User: The target is the head-to-tail stopper from Acadianvirus: MKWHRDANGVYTSGPFTVQHHAHAGGFWTADGPHVKACSWPTKRQAQIDAGQAASARAADPNVTPVVGDVVMVSGTRRGQITAIMRGDREPLYCIVFARGRKLCLFRREIEVIVP
The starting binder is a nanobody: QVQLQESGGGLVQAGGSLRLSCAASGGDVEDYIMAWFRQAPGKAREFAAGIRPLGITTDYEDSVKGRFTISRDNAKNTMYLQMNSLKPEDTAVYYCAAIDTRYYGSGRDEKDYDYWGKGTQVTVSS

The predicted pose of the binder on its target:
Amino acid sequence: MKWHRDANGVYTSGPFTVQHHAHAGGFWTADGPHVKACSWPTKRQAQIDAGQAASARAADPNVTPVVGDVVMVSGTRRGQITAIMRGDREPLYCIVFARGRKLCLFRREIEVIVP
Amino acid sequence: QVQLQESGGGLVQAGGSLRLSCAASGGDVEDYIMAWFRQAPGKAREFAAGIRPLGITTDYEDSVKGRFTISRDNAKNTMYLQMNSLKPEDTAVYYCAAIDTRYYGSGRDEKDYDYWGKGTQVTVSS
């Protein structure tokens, strides 16, 4: 699971965030789909919590994707969901790939993976 | 601006095969929804086969299912229609068509397609 630190010191991976809270002696939280609402003493413990949620989501072929999810398409192309749109009969997931290429695909055309 | 050019049409005996090609120029169509429509003499133009971006999913009108195969070669910016077990009722002008990736419909309605080729004649004799 790949983590990126932003300008505000918040760590992100797909739809997940890990951040420090300075009050009450300092603690770390993870946020994202299926993440438990827990406080952790360390960044690593919060990242492990988010990683467990990410693994559970990737193991479920019927999981409902969210904006921020990292996906595999055609078994070879990795992208990230940036928007979810209504189609005629089913949602379309708008995905950004390398070099800024974009596609809007159906649920059956994507596989949610660990970020 | 994308431009589409069909080729591979012609005269063939019933039971025979043809492969149609649709070469795209003026832009990369890898990410487009593409389709073949056909218009038989005296009839409205109808959907025959469609292919979604990257070739992931294909769709066929019932009358051609099992006999026609749509495919694309994104490296050559070209879509194909392999037509097997041809019947006289397959006689038509075949058009390739394309829509960009912002499309939200089924891909079967000709009114949704932005780019069209000029068509290629397929004639199946008895």
What is the site like?

Advisor: It is mostly strands, where the target's hydrophobic V73, M85, L92, F97 and L103 lie among basic R77, R101 and K102. A loop supplies D88, and a helix E109. All structures and outcomes here are computed, and none is measured. Numbering runs sequentially along each chain, with no antibody scheme.

User: What does the first step, D31A+R52N, do to the binder?

Advisor: These substitutions remove charges from CDR1 and CDR2. The starting design has no reliable placement on the target, so their original contacts are unknown. The variant is predicted to bind more weakly. It cannot be placed reliably either, so no contacts explain why, and the start remains the current lead.

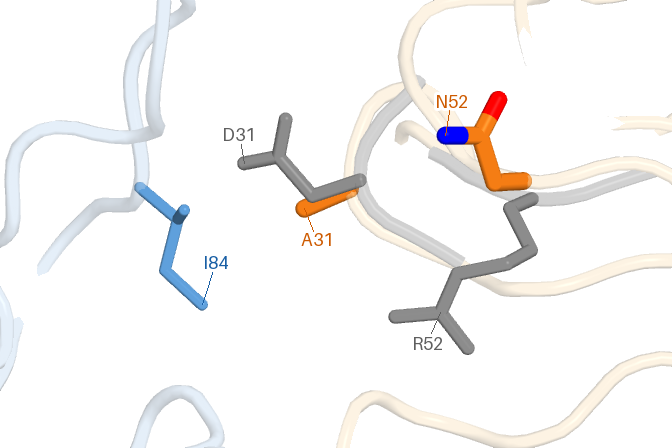
D31A+R52N near target I84, with the old binder overlaid on the new pose, old side chains gray, new ones orange and target residues blue. In every panel, a dashed line is a polar contact in that particular model; the text follows the consensus of the predictions, so the two can differ.

User: And D31W?

Advisor: The same aspartate, with no known partners, becomes a large aromatic. This design is predicted to bind far more tightly and becomes the current lead. W31 rests against target R77, F97, R101 and L103, and its broad ring probably suits both the hydrophobic side chains and the flat faces of the arginines.

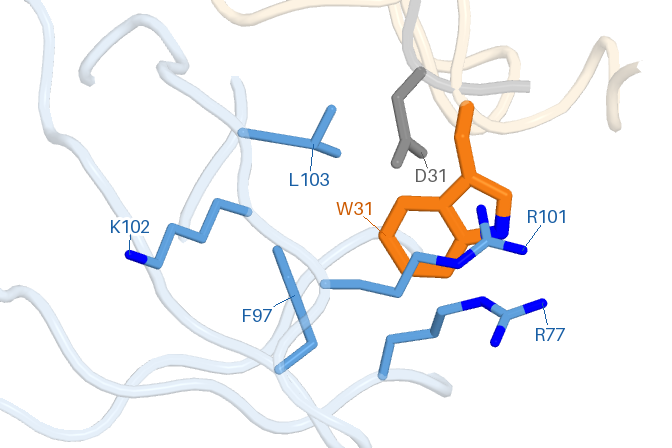
D31W among target R77, F97, R101 and L103.

User: What about Y103Q+Y104T in CDR3?

Advisor: Y103 grazes target L92, while Y104 lies against M85 and L92. The pair is predicted to be harmless, with no gain, and is not kept. Q103 still grazes L92 and T104 leans on it, suggesting that neither ring is essential.

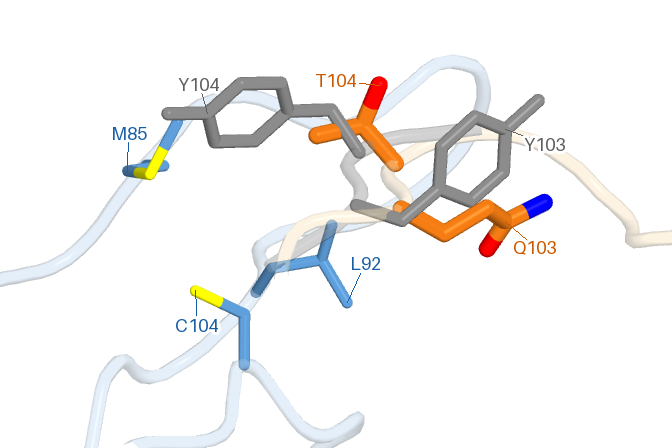
Y103Q+Y104T beside target M85 and L92.

User: How does E30F+P53A fare?

Advisor: E30 in CDR1 forms a salt bridge with target R77, and P53 in CDR2 sits against L103. Replacing both is predicted to weaken binding greatly, and no dependable pose remains. The lost charge, the lost rigidity of proline, or both could be responsible.

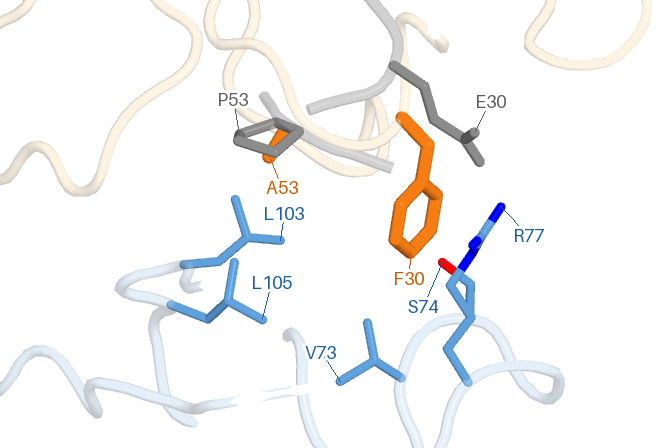
E30F+P53A with target V73, R77 and L103.

User: What happens with W31K+Y104F?

Advisor: W31 covers the patch around target F97, and Y104 contacts M85 and L92. The combination is predicted to be very harmful, leaving the binder without a settled position. Since position 104 tolerates threonine, the likelier cause is lysine, which brings a positive charge toward target R77 and R101.

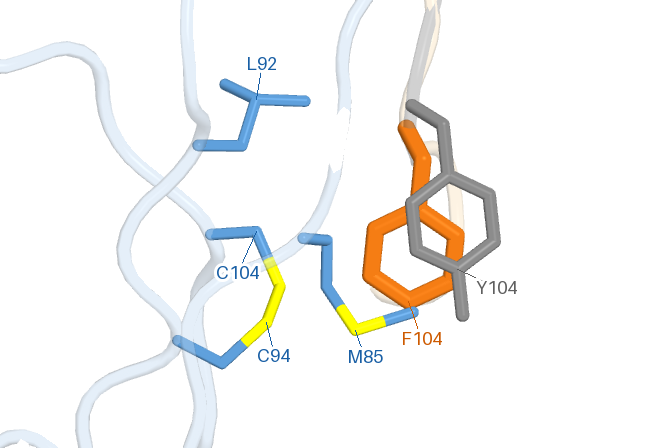
Y104F near target M85 and L92.

User: And W31D+G105W?

Advisor: This removes the tryptophan beside target F97 and adds one in CDR3, where G105 brushes D88. The variant is predicted to bind far more weakly and has no trustworthy pose. Undoing D31W could account for that, though the effect of G105W is not isolated.

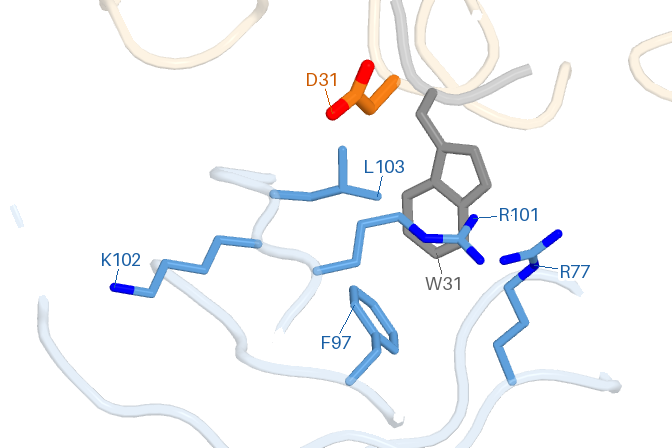
W31D among target R77, F97, R101 and L103.

User: What about W31Y+Y103N?

Advisor: The ring against target R77, F97, R101 and L103 changes, as does the tyrosine grazing L92. This step is predicted to weaken binding sharply, and the placement becomes uncertain. Position 103 accepts glutamine, so the smaller, more polar tyrosine probably cannot stand in for W31.

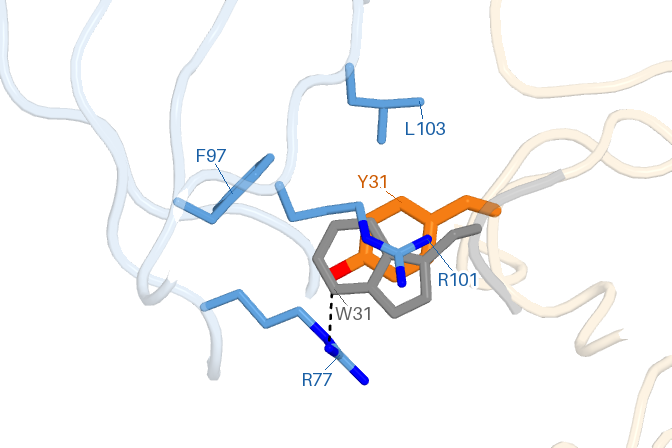
W31Y facing target R77, F97, R101 and L103.

User: What does T101G+Y104S do?

Advisor: In CDR3, T101 has no lasting contact, and Y104 rests on target M85 and L92. The pair is predicted to be helpful, and both substitutions enter the current lead. G101 makes a backbone-to-backbone hydrogen bond with target C104, while S104 only skims M85, G87 and L92. Glycine may let the loop approach the target strand, although neither change is seen alone.

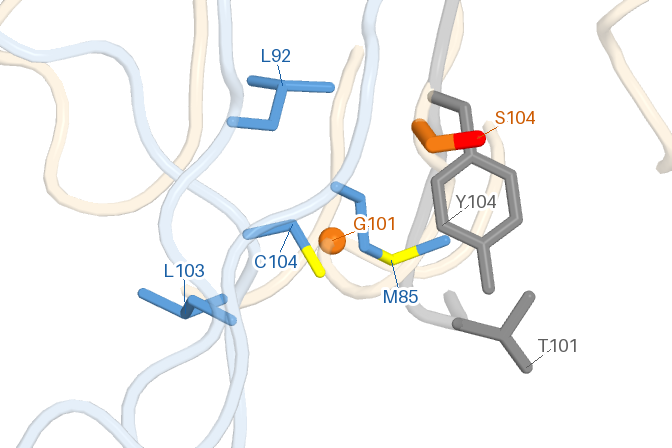
T101G+Y104S with target M85, L92 and C104.

User: How about T57K+R102K?

Advisor: T57 in CDR2 hydrogen-bonds to target E109, and the binder's R102 lies against target K102. Predicted binding is essentially unchanged, so the current lead stays. K57 only brushes E109, the new lysine at 102 keeps the old contact, and binder R52 loses its hydrogen bond to the target's C104 backbone. Attraction between K57 and E109 might offset those losses.

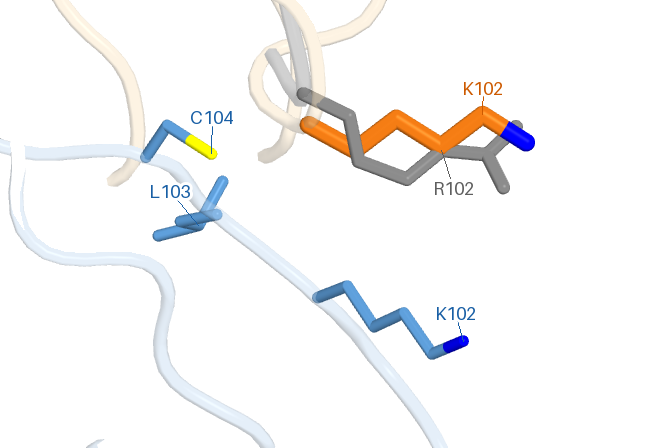
Binder R102K beside target K102, L103 and C104.

User: And E30D?

Advisor: This shortens the acid paired with target R77. It is predicted to be harmless but is not adopted. D30 keeps the salt bridge, so the exact reach seems to matter little.

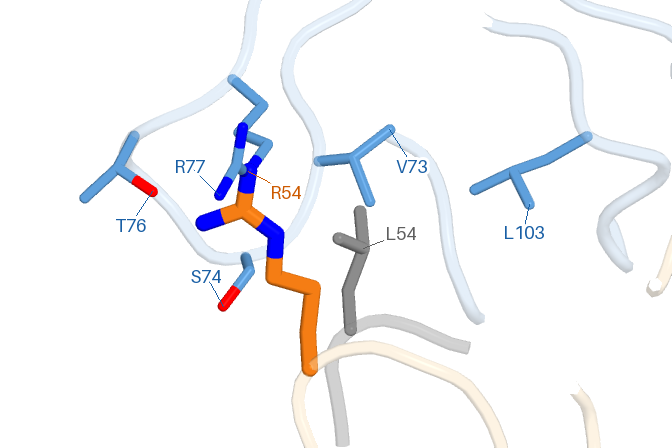
E30D opposite target R77.

User: What does S104N change?

Advisor: S104 lightly touches target M85, G87 and L92. With asparagine, the design is predicted to bind about as tightly, and serine stays. N104 sits more fully against M85 and L92, but contact there apparently adds little.

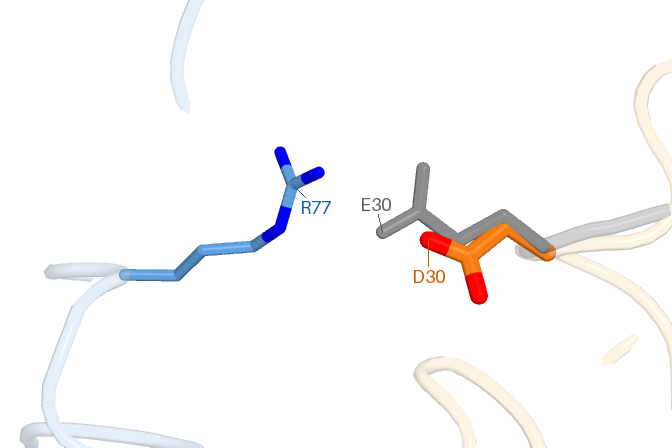
S104N near target M85, R86 and L92.

User: What about L54R+G101M?

Advisor: L54 in CDR2 nestles against target V73, R77 and L103, while G101 bonds to the target's C104 backbone. The pair is predicted to be very harmful, and no reliable pose survives. Arginine may be unwelcome in a greasy patch beside R77, and methionine may crowd the strand. Either could suffice.

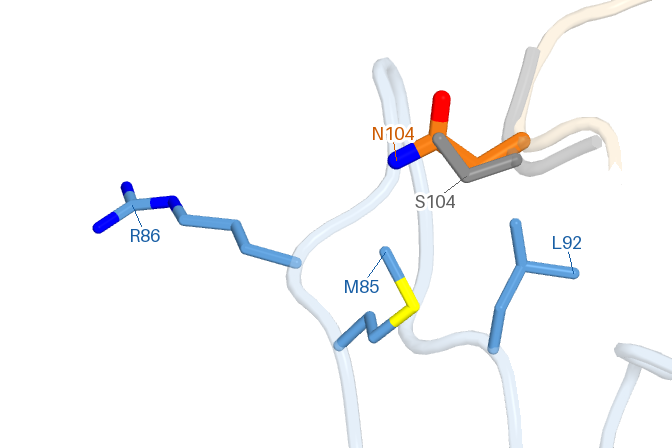
L54R near target V73, R77 and L103, with the variant overlaid on the earlier pose.

User: And L54F?

Advisor: The leucine against target V73, R77 and L103 becomes aromatic. The substitution is predicted to make little difference and is not carried forward. F54 meets the same residues, suggesting room for hydrophobic side chains of different shapes.

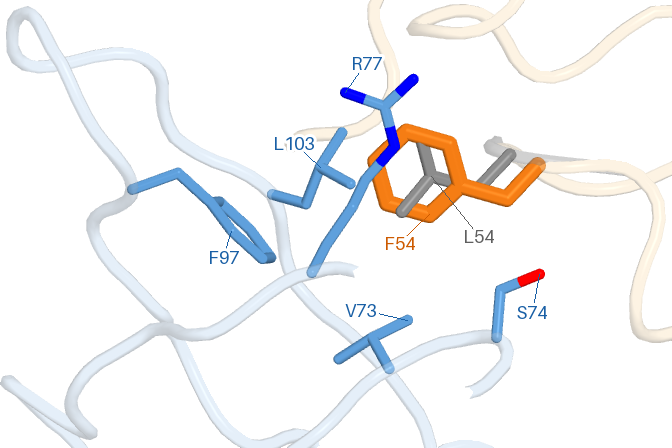
L54F among target V73, R77, F97 and L103.

User: How does R102T+D114K fare?

Advisor: Both sit in CDR3, where R102 contacts target K102 and D114 has no consistent partner. The step is predicted to strengthen binding, and the variant becomes the current lead. T102 lies along target K102, L103 and C104, while K114 still has no consistent partner. A short, neutral side chain may fit better beside the target's lysine, but an indirect contribution from D114K remains possible.

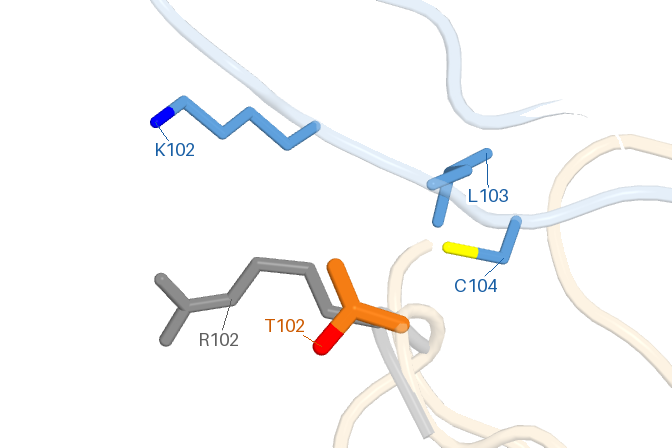
Binder R102T along target K102, L103 and C104.

User: What happens with D28F+R52H?

Advisor: D28 in CDR1 forms a salt bridge with target R101. R52 forms one with E109, rests on F106 and hydrogen-bonds to the target's C104 backbone. The variant is predicted to bind more weakly. F28 merely grazes R101, and H52 keeps F106 and hydrogen-bonds to E109 but loses C104. At target D88, binder S104 gains a backbone hydrogen bond as S106 trades its own for simple contact. The lost salt bridges are a plausible cause.

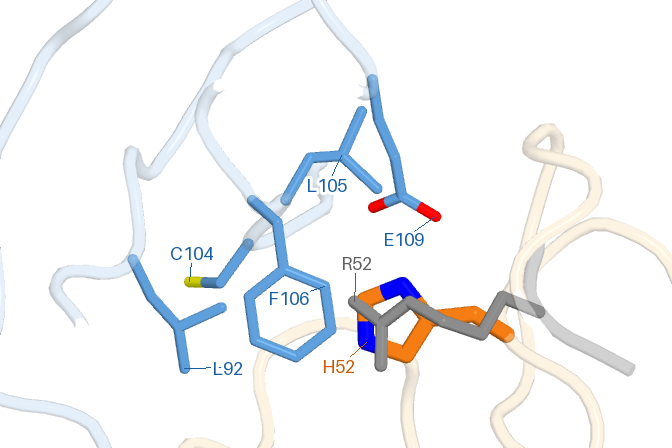
R52H with target C104, F106 and E109.

User: And L54F+G101E?

Advisor: L54 contacts target V73, R77 and L103, and G101 holds the backbone bond to target C104. Together the substitutions are predicted to be harmful. F54 keeps its neighbors, but E101 makes no lasting contact, D28 loses its bridge to target R101, and T102 leaves L103. Since L54F alone is neutral in an earlier design, glutamate probably displaces the loop.

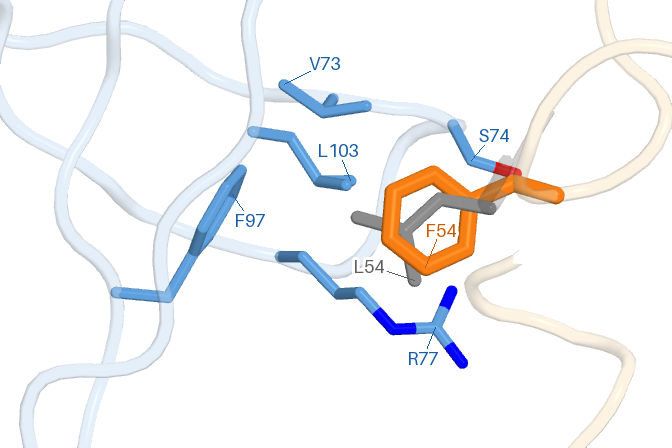
L54F beside target V73, R77 and L103.

User: What does R52L+G55R do?

Advisor: R52 engages target C104, F106 and E109, while its CDR2 neighbor G55 has no stable contact. This design is predicted to bind far more weakly. L52 only brushes E109, R55 skims target S74, and the hydrogen bonds from binder T57 to E109 and S106 to D88 disappear. Losing the R52 network is the likely reason, though replacing glycine may also strain the loop.

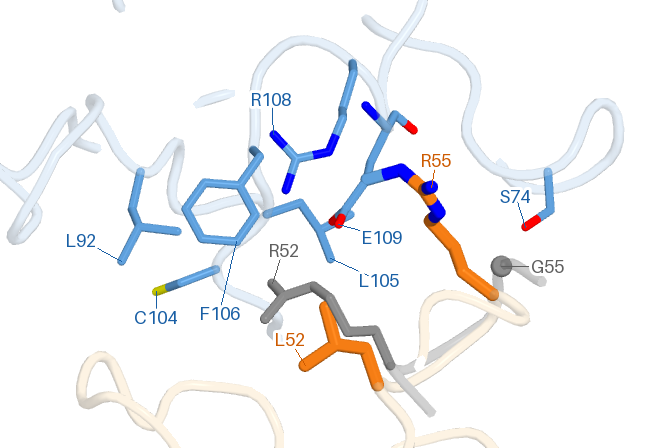
R52L+G55R with target S74, C104, F106 and E109.

User: Which design comes out best overall?

Advisor: The one carrying D31W+T101G+R102T+Y104S+D114K: QVQLQESGGGLVQAGGSLRLSCAASGGDVEWYIMAWFRQAPGKAREFAAGIRPLGITTDYEDSVKGRFTISRDNAKNTMYLQMNSLKPEDTAVYYCAAIDGTYSGSGRDEKDYKYWGKGTQVTVSS
It is predicted to bind far more tightly than the start, with moderate confidence in the modelled interface.

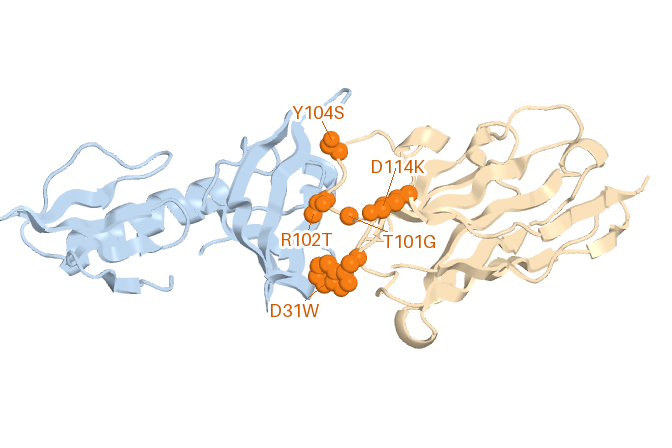
The final complex, with the target pale blue, the binder pale orange and side chains that differ from the start as orange spheres.

User: So what does this target want from a binder?

Advisor: The predictions favor tryptophan at 31 against target R77, F97, R101 and L103, with P53 and a hydrophobic residue at 54 extending the contact. Around that core they favor complementary charges: D28 for target R101, either acid at 30 for R77, and R52 for E109. Along the target strand from K102 to C104, they favor glycine at binder position 101 for backbone pairing and a compact threonine at 102. Binder positions 103 and 104 are tolerant.

They disfavor replacing W31, removing the salt bridges, placing arginine at 54 or adding a long side chain at 101, though these warnings rest mostly on paired substitutions.